# A nanobody at the surface of an SH2 protein

## The starting complex

The starting design is a nanobody that rests its three CDR loops against an SH2 domain-containing protein from the Poeciliinae, a group of livebearing fishes. The target sequence may cover just one domain of that protein. Structures and changes in binding all come from a computational model, and none is measured.

Target: METEGAAVRSIYYGRIGSKVTEKLLEMFGRDGSFLLRDSETVPGAYCLCVRKAPFVHTYRLERDGGGWYLQDLRGRLLRFGTVESLINHYRSHPTCHQGVAPLSIPLDRAMVPSNWIQGLVYMEMNGGSSQSGQ

Starting binder: QVQLVETGGGLVQAGGSLRLSCAASGNTFNIRYMGWYRQAPGKQRELVAAISSSGFAHYADSVQGRFTISRDNAKNAVYLQMNSLTPEDTAVYFCNAISREDDDSPEWYNYWGQGTQVTVSS

Modelled complex:
């Protein structure tokens, strides 16, 4: 992510996990809000996460010799030289790619208080919150 | 892996209220969303309301302002308070839970209750 432009870095939240991601998009986003995080299961991969009520949708973002691509899309896999160009493509062509929720509103890290992120990550490290009931 | 049990359905006059309850049991650790769907005779099952584990709620347009979904994570339960009921709300109401075992996968596992009848007389 450090080799990407400011537009990608501003929505990259690092290793926050899927539960924290869902809470962030629910609390600070709206329908069409999206962010980027580390994959919890595949080292070196990322997740593009998009709110489309009532759910938060997750798309694994991976790289191979041909470039960056979203996994789990039906049909042809499009590859991009940068994560920014991938995101710009799916924002510009929301109806051309089955299975990708609309990427409307980047959830900029500046819009999220840092103490909220730290608090949510801490709660997940301690086996969940009372709000999760798990 | 997950069992859902609904209670609270019944017969009510138009303008009245009902409260539906649903408790989840079994492997509840990965439940991300709980909700209510309904199905009237001859119609497709439709979403009524859904709520995330953090308490964020979404409602169908037809029930917005009249129904309230809530969730008790300690009891693994979800509730639907239904106010200002009309005959058009008559349906079987199904509890739903959605889990995801792979945090990076778009795949969802859906669990359904047996349903509870709500009948609104005019």
């Amino acid at each position: 992510m450090e080799t990407e432009g400011a537009a990608v870095r501003s929505i990259y939240y690092g290793r926050i996990g899927s539960k924290v991601t869902e809470k962030l998009l629910e609390m600070f986003g709206r329908d069409g809000s999206f962010l980027l995080r580390d994959s919890e299961t595949v080292p070196g991969a990322y997740c593009l996460c998009v709110r489309k009520a009532p759910f938060v949708h997750t798309y694994r973002l991976e790289r191979d010799g041909g470039g960056w691509y979203l996994q789990d899309l039906r049909g042809r896999l499009l590859r991009f030289g940068t994560v920014e160009s991938l995101i710009n493509h799916y924002r510009s062509h929301p109806t051309c790619h089955q299975g990708v929720a609309p990427l409307s509103i980047p959830l900029d890290r500046a819009m999220v208080p840092s103490n909220w992120i730290q608090g949510l990550v801490y709660m997940e490290m301690n086996g969940g919150s009372s709000q999760s009931g798990q | 892996q997950v069992q859902l049990v609904e209670t609270g359905g019944g017969l009510v006059q138009a303008g009245g209220s009902l409260r539906l309850s649903c408790a989840a049991s079994g492997n509840t650790f990965n439940i991300r969303y709980m909700g209510w769907y309904r199905q009237a005779p001859g119609k497709q099952r439709e979403l009524v309301a859904a709520i995330s584990s953090s308490g964020f709620a979404h409602y169908a347009d037809s029930v917005q302002g009249r129904f309230t979904i809530s969730r008790d994570n300690a009891k693994n339960a979800v509730y639907l308070q239904m106010n200002s009921l009309t005959p058009e709300d008559t349906a079987v109401y199904f509890c739903n839970a959605i889990s995801r075992e792979d945090d990076d996968s778009p795949e969802w596992y859906n669990y359904w209750g047996q349903g509870t009848q709500v009948t609104v007389s005019s």

Residues are numbered sequentially along each chain, without an antibody numbering scheme.

The binder's Arg32 in CDR1 and Ser52, Ser54 and Phe56 in CDR2 lie along a target helix bearing Ser18, Lys19, Glu22, Lys23 and Glu26. Binder Tyr33, Ile98 and Trp108 gather around target Phe55, while binder Leu47, Ala50 and His58 cover the neighboring Pro54. CDR3 extends across the target's strands to Arg37 and the loop from Ser39 to Thr41.

Each variant is compared with the baseline, the best design up to that point.

## CDR3 near target Arg37

Q: Consider D104Q in CDR3. Does it raise, lower or preserve predicted binding?

A: It lowers predicted binding sharply, and the baseline stays. Binder Asp104 forms a salt bridge with target Arg37, rests against Cys47, and hydrogen-bonds to Ser39, Thr41 and the backbone of Glu40 and Thr41. Such a cluster of donors suits a compact anion. Glutamine is longer and neutral, which probably explains why the model finds no reliable pose for this variant.

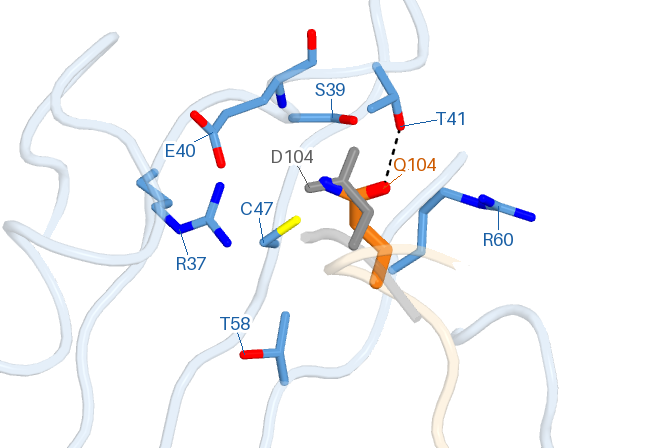
D104Q near Arg37, Ser39 and Thr41, with the old side chain gray, the new one orange and target residues blue. Only one of the repeated predictions is pictured each time, with dashes for its possible hydrogen bonds; only those that persist from model to model count as bonds in the text.

Q: True or false: with R100K and D103S in CDR3, the binder is predicted to bind less well than the baseline.

A: False; predicted binding improves, and the pair enters the baseline. Binder Arg100 hydrogen-bonds to target Thr58 and the Val56 backbone, whereas lysine only grazes Thr58. Binder Asp103 hydrogen-bonds to target Ser18 but sits close to the like-charged Glu40. Serine hydrogen-bonds to Glu40 instead and keeps the backbone bond to Arg37. Relief of charge repulsion is a plausible cause, though neither swap can be credited alone.

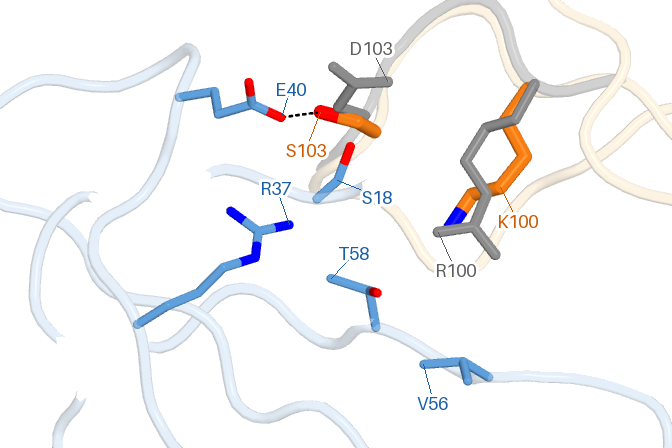
R100K and D103S with target Ser18, Arg37, Glu40, Val56 and Thr58.

Q: Does D104H reduce how well the binder is expected to hold the target?

A: Yes, the predicted hold is greatly reduced, so Asp104 stays. Again no dependable pose emerges. Histidine can form hydrogen bonds, but its bulky, mostly neutral ring seems a poor substitute for a carboxylate between target Arg37 and the Ser39 loop.

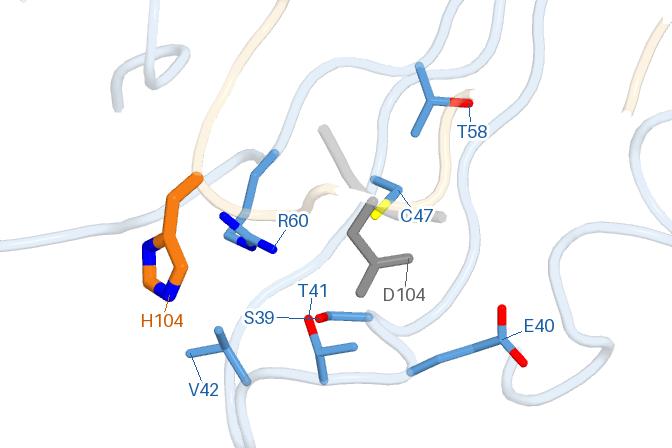
D104H laid onto the earlier design's pose, near target Ser39, Glu40, Thr41 and Cys47.

## Around target Phe55

Q: How does predicted affinity change with W108M in CDR3?

A: Predicted affinity rises, and Met108 joins the baseline. Binder Trp108 lies against target Phe55 and His57, while methionine touches only Phe55. Binder Tyr33 also gains a hydrogen bond to target Glu22. A flexible hydrophobic chain may let this patch settle more comfortably, although the contacts alone do not establish why.

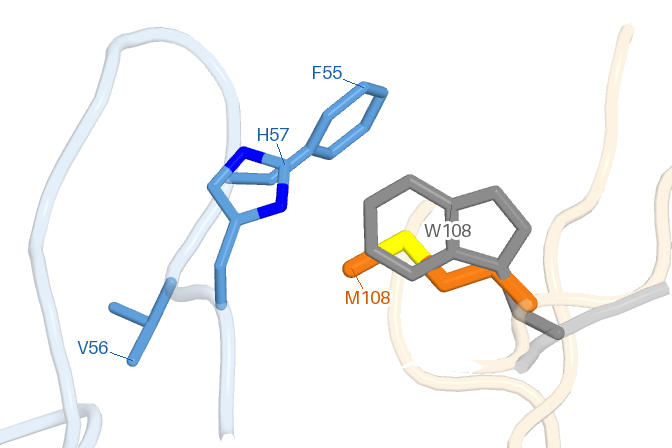
W108M beside target Phe55, Val56 and His57.

Q: Does Y33F in CDR1 hurt or help predicted binding?

A: It hurts predicted binding severely and is dropped. The binder's ring still meets target Phe55, but without the hydroxyl it cannot hydrogen-bond to Glu22 or the Val56 backbone. Since only that group is removed, the result suggests that packing alone is insufficient here.

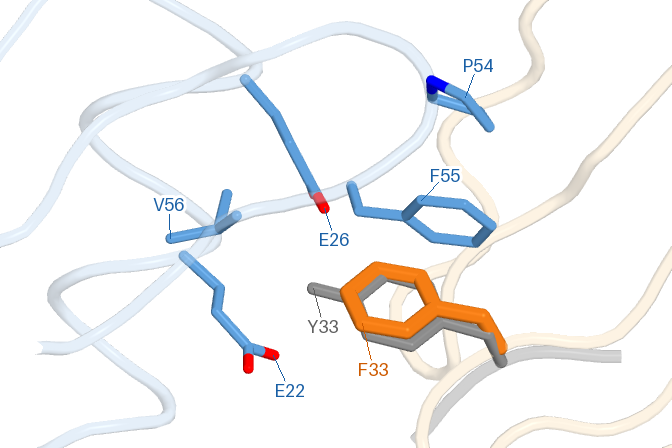
Y33F with target Glu22, Phe55 and Val56.

Q: Could I98T with D102A, both in CDR3, give a tighter predicted hold?

A: No, the predicted hold is looser, and neither swap is kept. Threonine still touches target Phe55 but offers less hydrophobic surface than binder Ile98. Alanine gives up the salt bridge that binder Asp102 makes with target Arg60. Binder Lys100 gains a hydrogen bond to target Thr58, apparently too little to compensate. Either swap, or both, could be responsible.

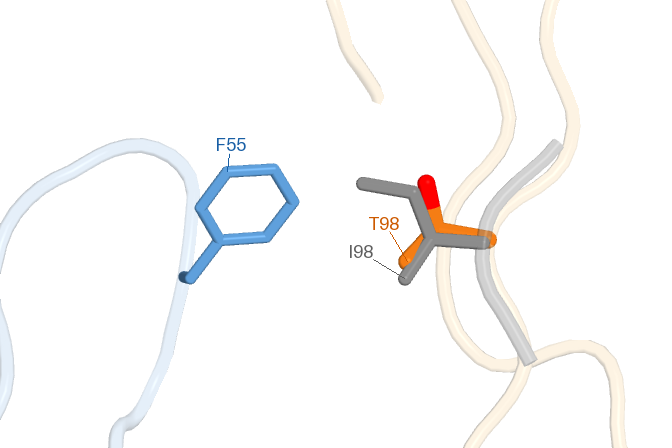
I98T next to target Phe55.

## The helix face and nearby loops

Q: Consider S103G in CDR3. Does predicted binding rise, fall or stay level?

A: Predicted binding stays about level, and the baseline keeps Ser103. Glycine loses the hydrogen bond to target Glu40 but retains the backbone bond to Arg37, so the serine hydroxyl appears dispensable. Binder Tyr33 also loses its bond to target Glu22 at no evident cost, suggesting that its bond to the Val56 backbone matters more.

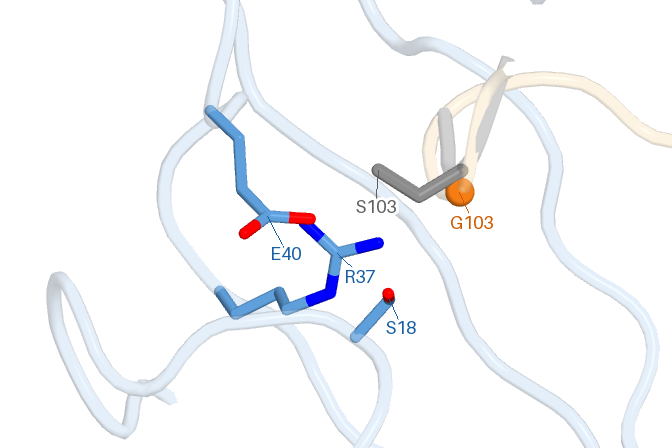
S103G with target Ser18, Arg37 and Glu40.

Q: True or false: with S54D in CDR2, predicted binding falls below the baseline's.

A: True, it is predicted to bind less well, so Ser54 stays. Binder Ser54 only brushes target Lys23 and Glu26. Aspartate forms a salt bridge with Lys23 but brings negative charge close to Glu26, and binder Ser52 loses its hydrogen bond to that glutamate. These costs seem to outweigh the new ion pair.

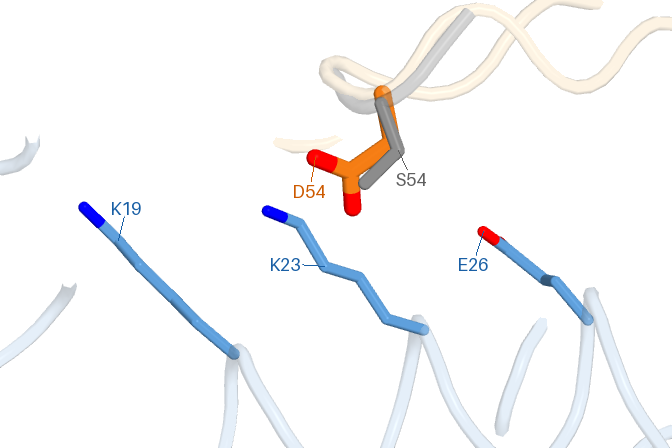
S54D near target Lys19, Lys23 and Glu26.

Q: Does S53R in CDR2 weaken the binder's expected grip?

A: No, the predicted grip becomes firmer, and Arg53 is carried forward. Binder Ser53 has no lasting contact with the target. Arginine reaches the helix, forming a salt bridge with Glu22, hydrogen-bonding to Ser18 and lying along Lys19. Its length and positive charge probably both help.

Elsewhere, binder Arg32 and Tyr33 give up their hydrogen bonds to target Ser18 and Glu22, respectively. Binder Asp104 gains a salt bridge and a backbone hydrogen bond with target Arg60, which may contribute too.

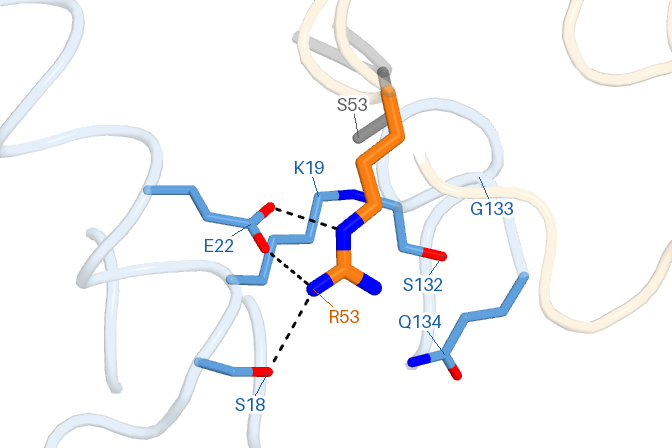
S53R with target Ser18, Lys19 and Glu22.

Q: What happens to predicted affinity with F56I in CDR2?

A: Predicted affinity falls, and the swap is discarded. Binder Phe56 rests against target Glu26 and Arg51, whereas isoleucine reaches only Glu26. A flat aromatic ring can pack favorably against arginine, and the shorter, branched chain likely cannot span the same surface.

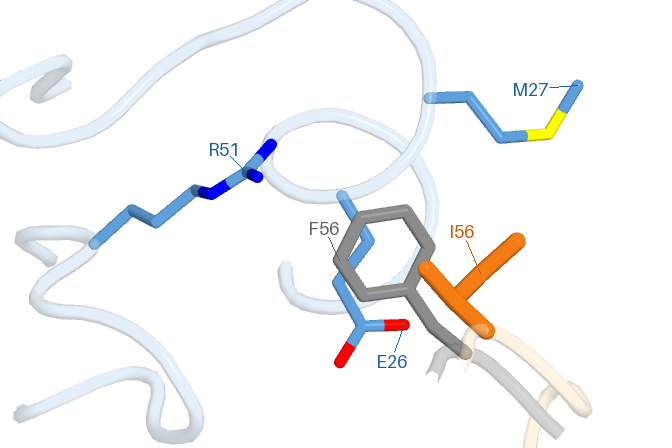
F56I near target Glu26, Met27 and Arg51.

Q: Do F29Y and Y33Q together, in CDR1, hurt or help predicted binding?

A: They hurt predicted binding badly, leaving no trustworthy pose, and the baseline stands. Binder Phe29 has no stable target contact to lose. Binder Tyr33 offers a ring to target Phe55 and a hydroxyl to the Val56 backbone, a combination glutamine cannot reproduce. Given Y33F, position 33 is the likelier cause, but this pair does not isolate it.

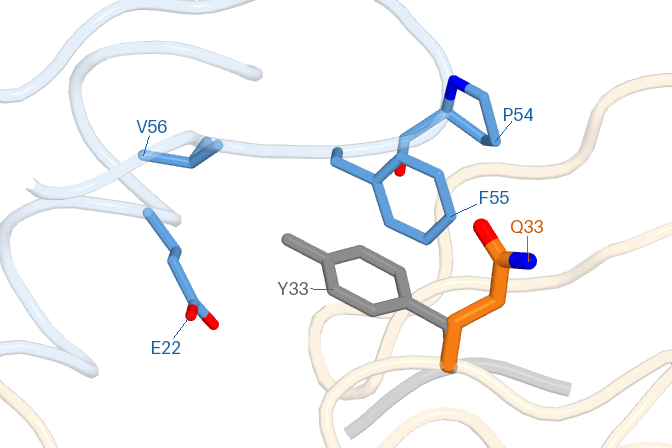
Y33Q with target Glu22, Pro54, Phe55 and Val56.

Q: Could R53N in CDR2, with S105I in CDR3, tighten the predicted hold?

A: No, the predicted hold loosens, and both are set aside. Shorter and uncharged, asparagine loses binder Arg53's contacts with target Ser18, Lys19 and Glu22. Binder Ser105 skims target Thr58 and Asp72, and isoleucine adds only a faint touch on Arg60. Losing the arginine would fit the S53R result, though Ile105 may share the responsibility.

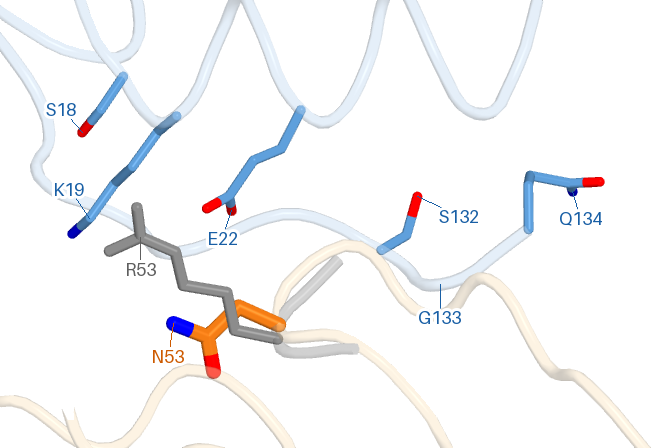
R53N near target Ser18, Lys19 and Glu22.

## Across the CDR loops

Q: Consider E101P in CDR3. Does it raise, lower or preserve predicted binding?

A: It roughly preserves predicted binding, and the baseline is unchanged. Neither glutamate nor proline at binder position 101 keeps contact with the target. The loop appears to tolerate both the lost charge and the more constrained backbone.

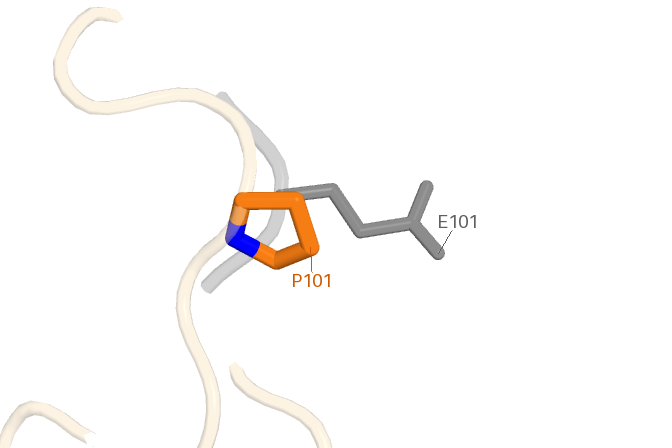
E101P, with no target residue close enough to draw.

Q: True or false: with N110H in CDR3, the binder is expected to bind less well.

A: False; predicted binding is about the same, and Asn110 is retained. Neither side chain at this binder position engages the target consistently, so histidine presumably has nothing to add.

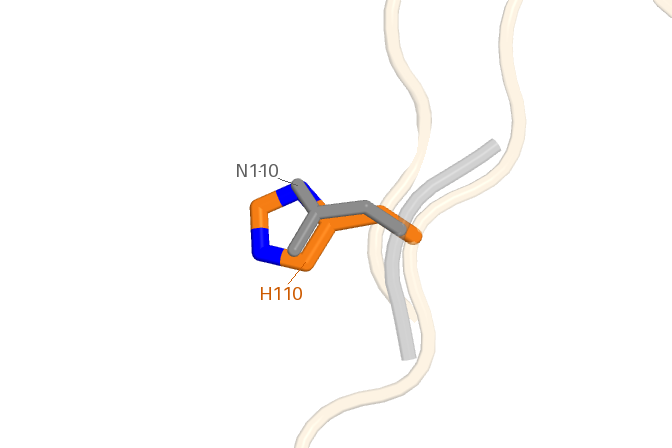
N110H, with no target residue near enough to show.

Q: Does S54Q in CDR2, with S103K in CDR3, reduce the expected hold?

A: Yes, the predicted hold is reduced, and neither is adopted. Binder Ser54 now rests against target Lys23, while glutamine loses that contact and only grazes Lys19 and Glu26. Binder Lys103 keeps the backbone bond to target Arg37, touches Ser18 and replaces serine's hydrogen bond to Glu40 with a salt bridge. Those additions do not rescue the pair, and the cost cannot be assigned to either swap.

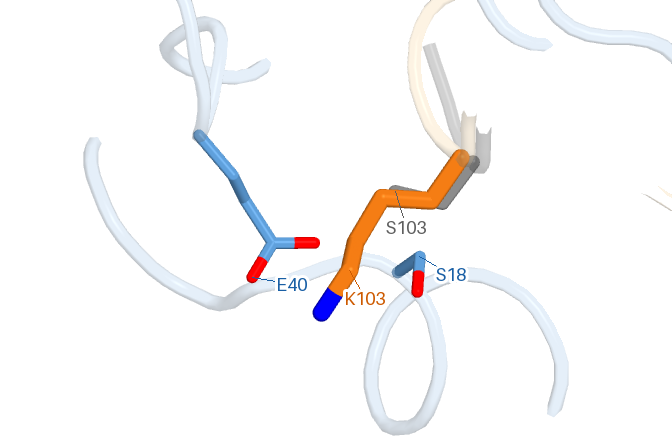
S103K beside target Ser18 and Glu40.

Q: How does predicted affinity respond to F29S in CDR1?

A: Predicted affinity holds roughly steady, and Phe29 remains. Neither residue at binder position 29 makes sustained target contact. Tolerance of so large a change further points to Y33Q as the cause of the earlier loss, although tyrosine at 29 is never tested alone.

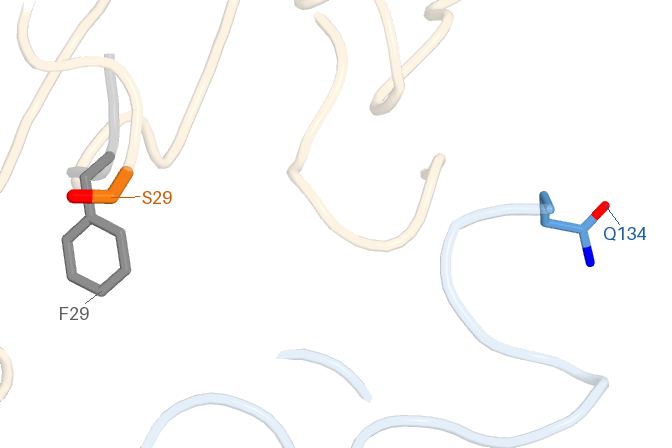
F29S with target Gln134.

Q: With Arg53 in the baseline, does S54D hurt or help predicted binding?

A: It hurts predicted binding greatly, and Ser54 stays. Aspartate touches target Lys23, this time without a salt bridge, and again sits near Glu26. Binder Arg53 loses its hydrogen bond to target Ser18, and binder Phe56 shifts from target Arg51 to Met27. Uncompensated repulsion probably disturbs the neighboring CDR2 contacts.

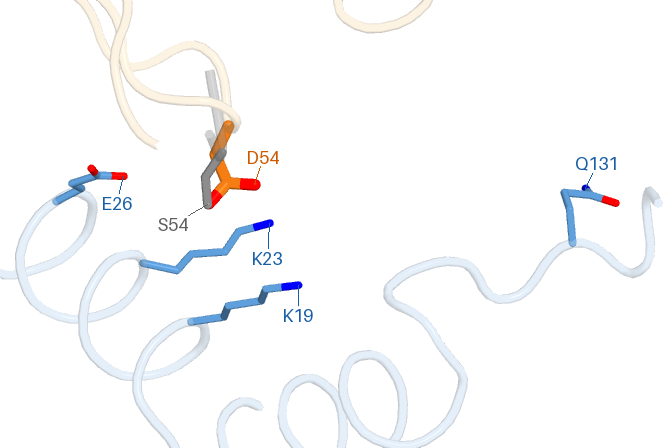
S54D with target Lys19, Lys23 and Glu26.

Q: Could I31M in CDR1 give a tighter predicted hold?

A: No, the predicted hold stays similar, and the baseline keeps Ile31. One hydrophobic side chain replaces another at a binder position where neither makes regular contact with the target.

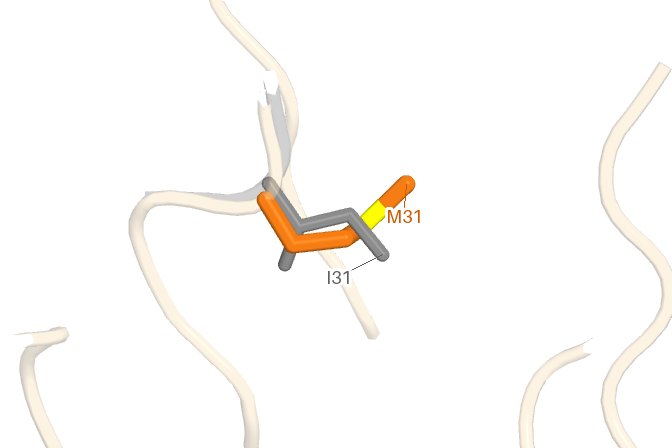
I31M, with no target residue within drawing range.

## The resulting interface

The best design carries S53R, R100K, D103S and W108M. Its modelled interface is confident, and it is predicted to bind far better than the starting design.

Final binder: QVQLVETGGGLVQAGGSLRLSCAASGNTFNIRYMGWYRQAPGKQRELVAAISRSGFAHYADSVQGRFTISRDNAKNAVYLQMNSLTPEDTAVYFCNAISKEDSDSPEMYNYWGQGTQVTVSS

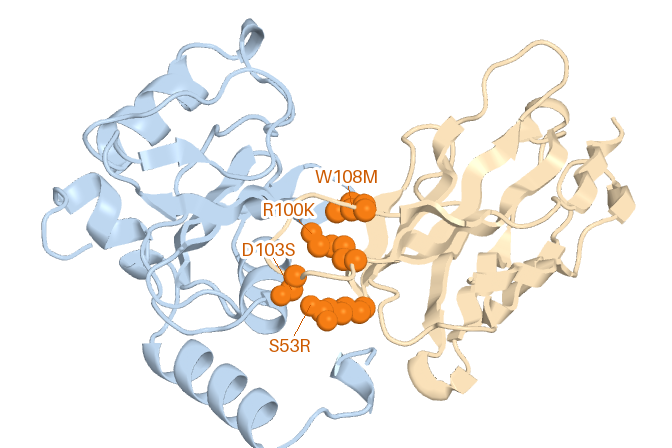
The whole final complex, with the target pale blue, the binder pale orange and side chains that differ from the start as orange spheres.

## What the target wants

In CDR3, the predictions strongly favor aspartate at binder position 104, a short anion that meets target Arg37, Arg60 and the Ser39 loop. They are compatible with a small neutral residue at 103, beside target Glu40. Binder Asp102, paired with target Arg60, and Ile98, against Phe55, are worth keeping, though they are only tested together.

Around target Phe55, the predictions favor tyrosine at binder position 33, supplying both a ring and a hydroxyl for the Val56 backbone, and methionine over tryptophan at 108. Along the helix, they favor a long cation at binder position 53 for target Glu22, a small neutral side chain at 54, and an aromatic ring at 56 reaching target Arg51.

The predictions argue against replacing the binder's Asp104 carboxylate, removing its Tyr33 hydroxyl or placing an acid near target Glu26, even for a salt bridge to Lys23. The single swaps at binder positions 29, 31, 101 and 110, which lack lasting target contacts, make little predicted difference.